Q: The target is a bacterial acylphosphatase: MNDIQAEIIQVYGKVQGVFYRKSTLIEAKKLGLCGWVKNREDGSVQIFAEGSARQLEDLKRWCKKGPAQADVQELISESAPAQFYKSFEIEYSH

The starting binder is a nanobody, numbered sequentially along its chain: QVQLVESGGGLVQPGGSLRLSCAASGIDFRYDDVGWYRQAPGKQRELVARSEEPNPLYYADSVKGRFTISRDNDKSTVYLQMNSLKPEDTAVYYCNIYWIDLPTLTLLESWGQGTQVTVSS

This is the structural model for those sequences.
Amino acid sequence: MNDIQAEIIQVYGKVQGVFYRKSTLIEAKKLGLCGWVKNREDGSVQIFAEGSARQLEDLKRWCKKGPAQADVQELISESAPAQFYKSFEIEYSH
Amino acid sequence: QVQLVESGGGLVQPGGSLRLSCAASGIDFRYDDVGWYRQAPGKQRELVARSEEPNPLYYADSVKGRFTISRDNDKSTVYLQMNSLKPEDTAVYYCNIYWIDLPTLTLLESWGQGTQVTVSS
Repeated sequence: MNDIQAEIIQVYGKVQGVFYRKSTLIEAKKLGLCGWVKNREDGSVQIFAEGSARQLEDLKRWCKKGPAQADVQELISESAPAQFYKSFEIEYSH
Repeated sequence: QVQLVESGGGLVQPGGSLRLSCAASGIDFRYDDVGWYRQAPGKQRELVARSEEPNPLYYADSVKGRFTISRDNDKSTVYLQMNSLKPEDTAVYYCNIYWIDLPTLTLLESWGQGTQVTVSS
């Protein structure tokens, strides 16, 4: 039994080119969450985060504001299967 | 300590080309946000080009189509290829890196000392 929950969080708005990924990594590590964050080709930021319900709620609250230069217009989150990552990383994808 | 060293500046005639380099040391350069800024005498420093991985690349309107930012992550080096240079491109060019100091969970900014580019008519 574990209280590990996981969510995929999609963040839309002016969220790329404003240090959103780096700021998310910092915030997630401070909260004790594991997972990843990446830029998507449609201009959004996608986050997979796993941890306690409180940690996830705190992260989402932060994500609605983001870093100072961001302009978050929409945040959508959904439950996801836990993957049991051991860290939180920025994903630089193909 | 993080250090950035620009090179490749110089005197060039209008229409000419230069390639600036910025060598970084003291960090894992691979995934950092990197950029080039310039400052002409009596002007404020302005963004010229910025690179995030994998996207996006940004260019100031005044340089689009003429300048290209790129990087060689294995050599921790950022480049700015400047083509079709104009007298208004005359400035000191600085490279800049935003990076995370993981032990302190702090987003930091580092700047080079700059390299002079002069485009004479």

A: Every structure and binding effect here is a model's prediction, untested by experiment.

Q: What does arginine in place of the binder's Thr106, in CDR3, do?

A: It is predicted to be neutral. Both side chains only graze target Ile26, so the starting design remains the current lead.

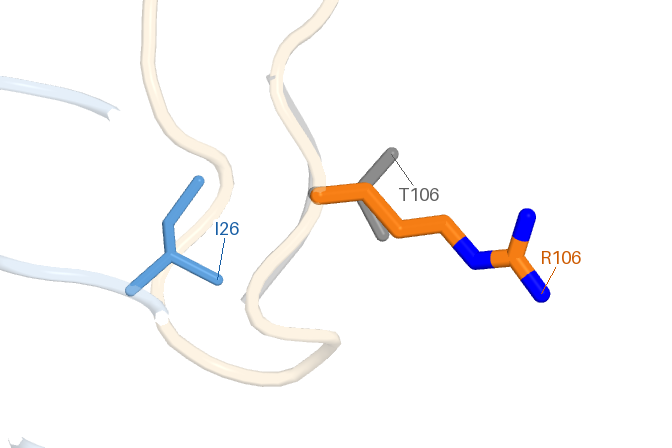
Arginine in place of Thr106 near Ile26, with old side chains gray, new ones orange and target residues blue. Here and below, any dashes link polar atoms that lie close in one sampled model; the text counts only contacts that most of the models share.

Q: And tryptophan in place of neighbouring Leu107?

A: Predicted affinity falls sharply, with no reliable binding pose. Leucine rests against target Phe19 and Lys22, where a bulky indole may not fit.

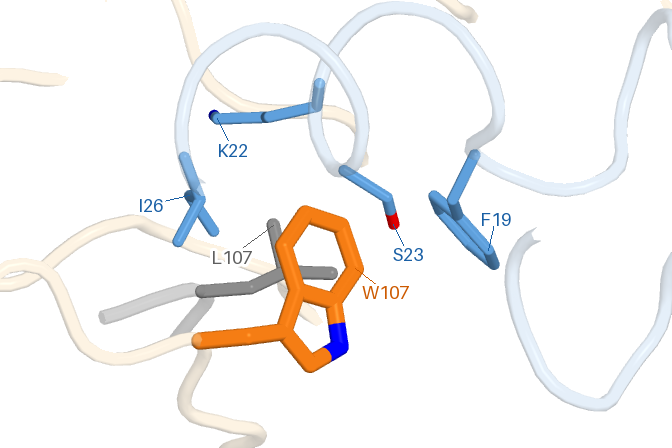
Tryptophan in place of Leu107, with target Phe19 and Lys22.

Q: What about glutamine in place of Tyr98, phenylalanine in place of Ile100 and histidine in place of Leu107?

A: The modelled interaction gets much weaker, and placement becomes uncertain. The original CDR3 residues cover target Phe19, Lys22, Leu25 and Ile26. Reshaping this nonpolar contact and adding polarity probably spoils it, though no one substitution can be blamed.

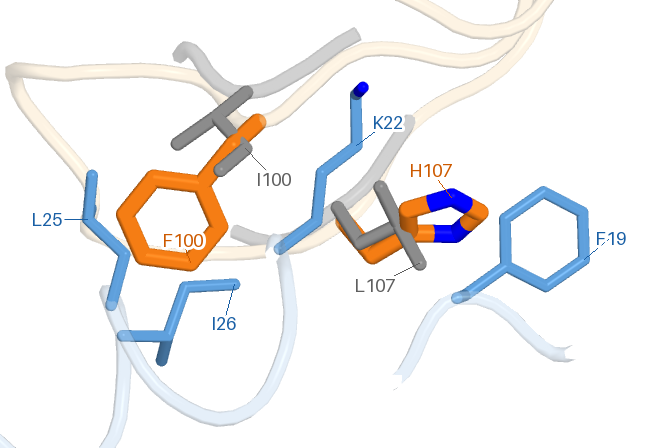
Phenylalanine in place of Ile100 and histidine in place of Leu107, overlaid on the lead's pose by target Phe19, Lys22, Leu25 and Ile26.

Q: How does a mutant fare with aspartate in place of Glu53 and arginine in place of Pro56, both in CDR2, plus arginine in place of Thr106?

A: Predicted affinity rises, making this the current lead. Glu53 reached target Arg21 through a backbone hydrogen bond; the shorter Asp53 forms a salt bridge with it. Arg56 hydrogen-bonds to the backbone of target Arg40, where proline made only glancing contacts nearby. Binder Tyr31 also trades packing on target Tyr92 for Ile90 and a hydrogen bond to Glu89. Arg106 was neutral alone, so the CDR2 pair probably matters more.

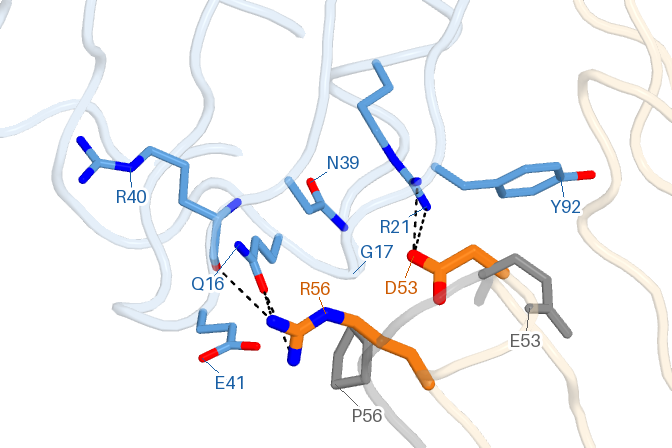
Aspartate in place of Glu53 and arginine in place of Pro56, with target Arg21, Arg40 and Tyr92.

Q: What happens with glycine in place of Glu52?

A: This is predicted to be strongly deleterious, leaving no dependable pose. Glu52 makes a backbone hydrogen bond to target Arg21, which glycine could also make, so the contacts don't explain it. The side chain may help shape CDR2.

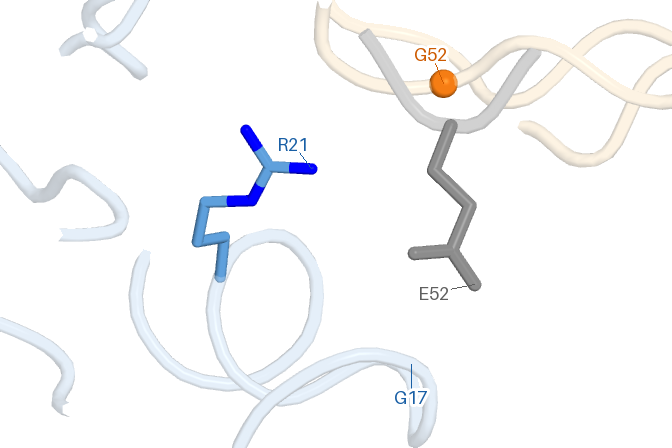
Glycine in place of Glu52, overlaid on the lead's pose by target Gly17 and Arg21.

Q: And tyrosine in place of Asp33, in CDR1, with glutamine in place of Arg56?

A: The modelled interaction weakens greatly. Tyr33 lies against target Phe19 and Lys22, which aspartate only brushed, but binder Leu107 loses Lys22 and Gln56 lacks the bond to target Arg40. Those losses, or removing an acid near a lysine, may outweigh the new packing.

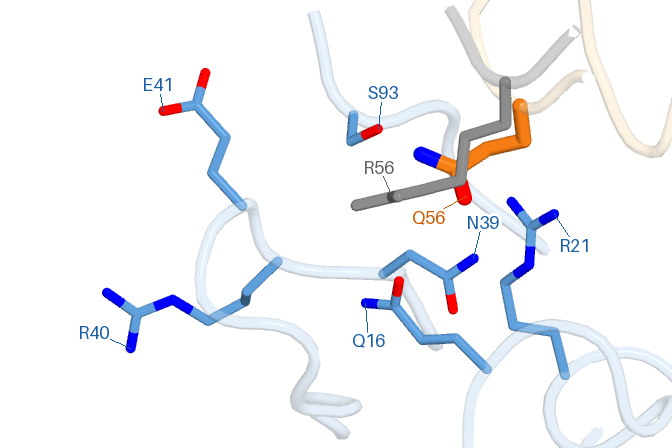
Glutamine in place of Arg56, with target Gln16, Asn39 and Arg40.

Q: What about proline in place of Tyr31, glutamate in place of Asp32 and glycine in place of Leu107?

A: Predicted affinity drops steeply, and no convincing pose emerges. Asp32 hardly meets the target, but proline cannot reproduce Tyr31's hydrogen bond to target Glu89, and glycine has no side chain to cover target Phe19. Either could be responsible.

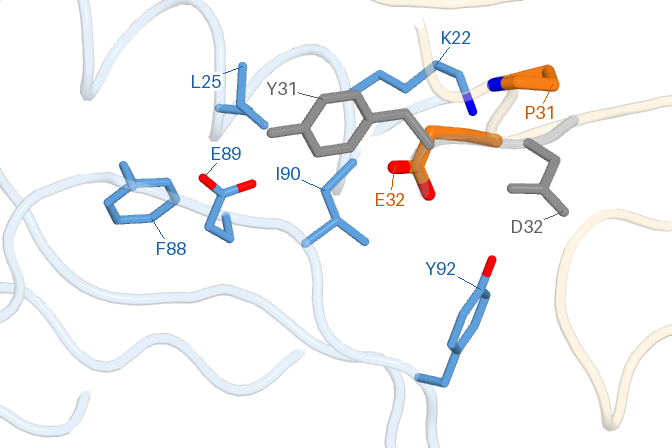
Proline in place of Tyr31 and glutamate in place of Asp32, overlaid on the lead's pose by target Lys22, Glu89 and Ile90.

Q: And asparagine in place of Asp53, with phenylalanine in place of Arg106?

A: The pair is predicted to be highly deleterious, with docking uncertain. Position 106 is peripheral, so the likelier cause is removing the charge that pairs with target Arg21.

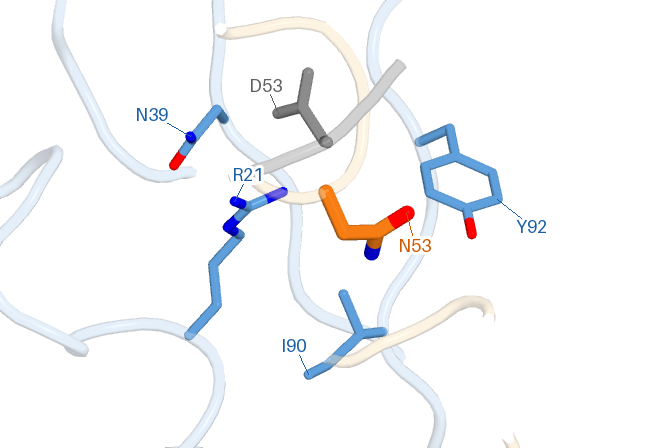
Asparagine in place of Asp53, overlaid on the lead's pose by target Arg21 and Tyr92.

Q: What comes of arginine in place of Tyr31, glutamate in place of Asp53 and threonine in place of Leu57?

A: The modelled interaction gets weaker. Arg31 settles on target Tyr92, giving up Leu25, Glu89 and Ile90. Glu53 keeps its charge but loses the bridge to target Arg21, suggesting that length matters too. Neither residue at 57 makes lasting contact.

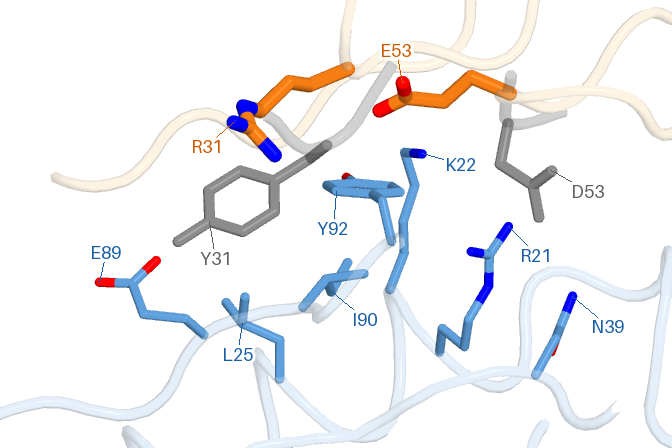
Arginine in place of Tyr31 and glutamate in place of Asp53, with target Arg21, Glu89 and Tyr92.

Q: How about asparagine in place of Glu52, asparagine in place of Tyr98 and isoleucine in place of Leu102?

A: Predicted affinity falls a long way, without a trustworthy pose. The originals touch target Arg21, Phe19 and Lys29, respectively. Losing the ring against Phe19 plausibly hurts, as may losing Glu52, but their effects cannot be separated.

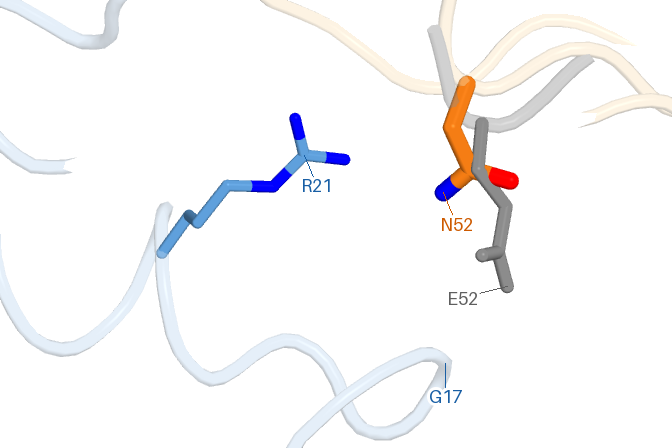
Asparagine in place of Glu52, overlaid on the lead's pose by target Gly17 and Arg21.

Q: What does aspartate in place of Pro54 do?

A: It is predicted to be beneficial, and this mutant becomes the current lead. Proline simply leaned on target Tyr92. Aspartate keeps that contact, adding a salt bridge to target Arg21 and a hydrogen bond to Asn39. Binder Asp33 and Asp53 now both pair with target Lys22, and Asp53 hydrogen-bonds to Tyr92. Another acid apparently suits this positively charged stretch of helix.

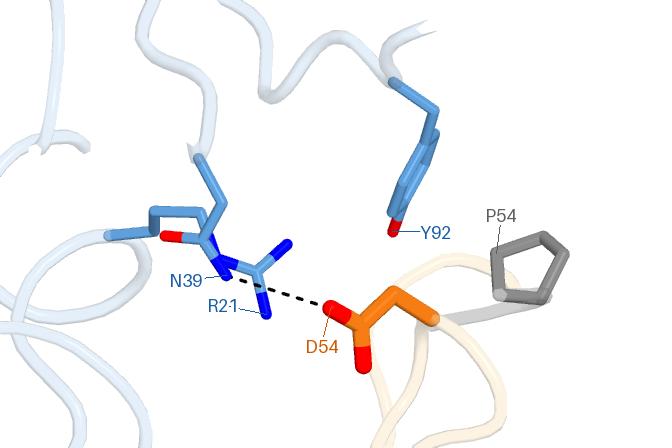
Aspartate in place of Pro54, with target Arg21, Asn39 and Tyr92.

Q: And alanine in place of Asp32, with phenylalanine in place of Tyr98?

A: The modelled interaction gets stronger, so both carry into the current lead. Position 32 still skims target Lys22 and the ring at 98 still meets target Phe19, so the contacts leave the gain unexplained. Shedding polar groups may make burial less costly.

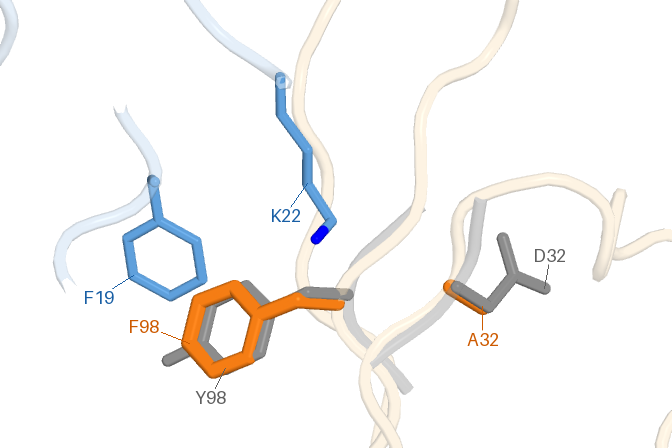
Alanine in place of Asp32 and phenylalanine in place of Tyr98, with target Phe19 and Lys22.

Q: What about phenylalanine in place of Tyr31?

A: Predicted affinity falls sharply. Without the hydroxyl, the hydrogen bond to target Glu89 disappears and the ring leaves Leu25 and Ile90 for Tyr92. Binder Arg56 also loses the hydrogen bond it now makes to target Gln16. The hydroxyl seems to anchor the ring.

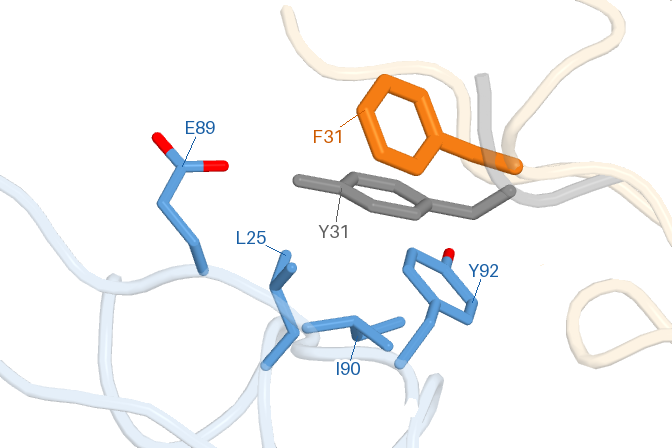
Phenylalanine in place of Tyr31, with target Leu25, Glu89, Ile90 and Tyr92.

Q: And asparagine in place of Asp53, with tryptophan in place of Leu105?

A: Together they are predicted to be severely deleterious, giving no reliable pose. Asparagine cannot keep the salt bridges to target Arg21 and Lys22, and tryptophan may crowd target Lys29 and Lys30, where leucine sits. Either might suffice.

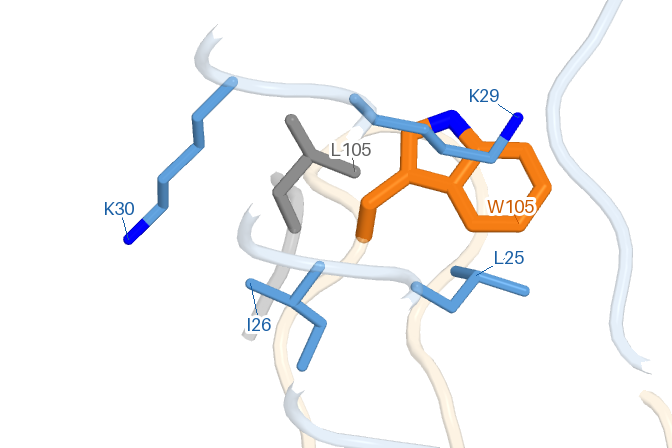
Tryptophan in place of Leu105, overlaid on the lead's pose by target Lys29 and Lys30.

Q: What follows from alanine in place of Asp54, leucine in place of Ile100 and arginine in place of Leu105?

A: The modelled interaction gets far weaker, and the pose is uncertain. Alanine cannot bond to target Arg21 and Asn39 as aspartate does, leucine changes the shape presented to target Lys22 and Ile26, and arginine brings positive charge toward two target lysines. Any of these could contribute.

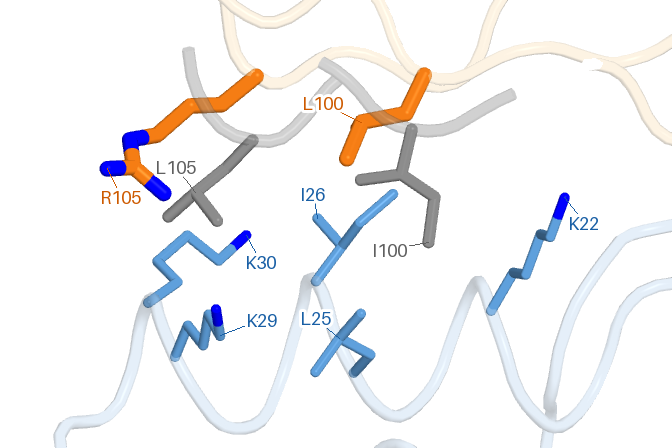
Leucine in place of Ile100 and arginine in place of Leu105, with target Ile26, Lys29 and Lys30.

Q: And tyrosine in place of Leu105?

A: Predicted affinity drops substantially. Tyrosine keeps contact with target Lys29 but exchanges Lys30 for Leu25. Compact leucine probably fits the nonpolar stems of the two lysines better than larger side chains do.

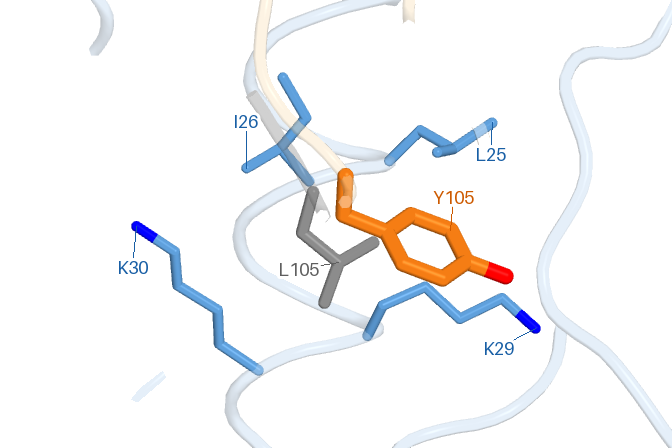
Tyrosine in place of Leu105, with target Leu25, Lys29 and Lys30.

Q: Which design comes out best?

A: The current lead, carrying Ala32, Asp53, Asp54, Arg56, Phe98 and Arg106. Its interface is confidently modelled, and its predicted affinity is far above the starting design's.

Its sequence is: QVQLVESGGGLVQPGGSLRLSCAASGIDFRYADVGWYRQAPGKQRELVARSEDDNRLYYADSVKGRFTISRDNDKSTVYLQMNSLKPEDTAVYYCNIFWIDLPTLRLLESWGQGTQVTVSS

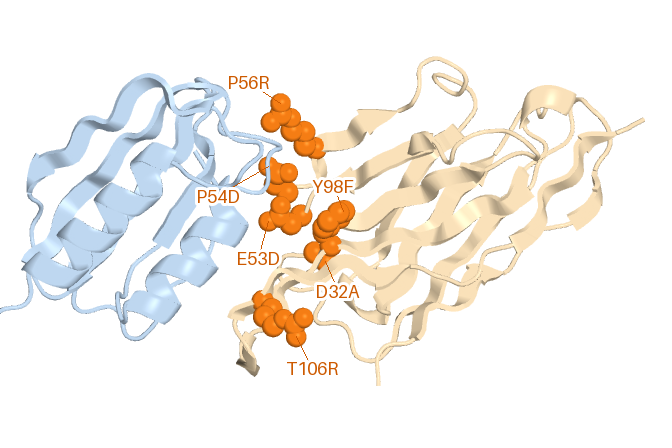
The whole final complex, with the target pale blue, the binder pale orange and side chains differing from the start as orange spheres.

Q: What does this target want from a binder?

A: The predictions favor aspartates at binder positions 33, 53 and 54, facing target Arg21 and Lys22, and a tyrosine at 31 whose hydroxyl reaches target Glu89. They also favor a nonpolar CDR3 surface: Phe98 and Leu107 against target Phe19, Ile100 against Ile26, and Leu102 and Leu105 along the Lys29 and Lys30 end of the helix. Binder Arg56 adds a hydrogen bond at the edge, while position 106 accepts threonine or arginine.

The predictions argue against large aromatics at 105 or 107, glycine at 52 and losing the hydroxyl at 31. Removing the aspartates' charges or the ring at 98 also looks unfavorable, though that evidence comes only from combined substitutions.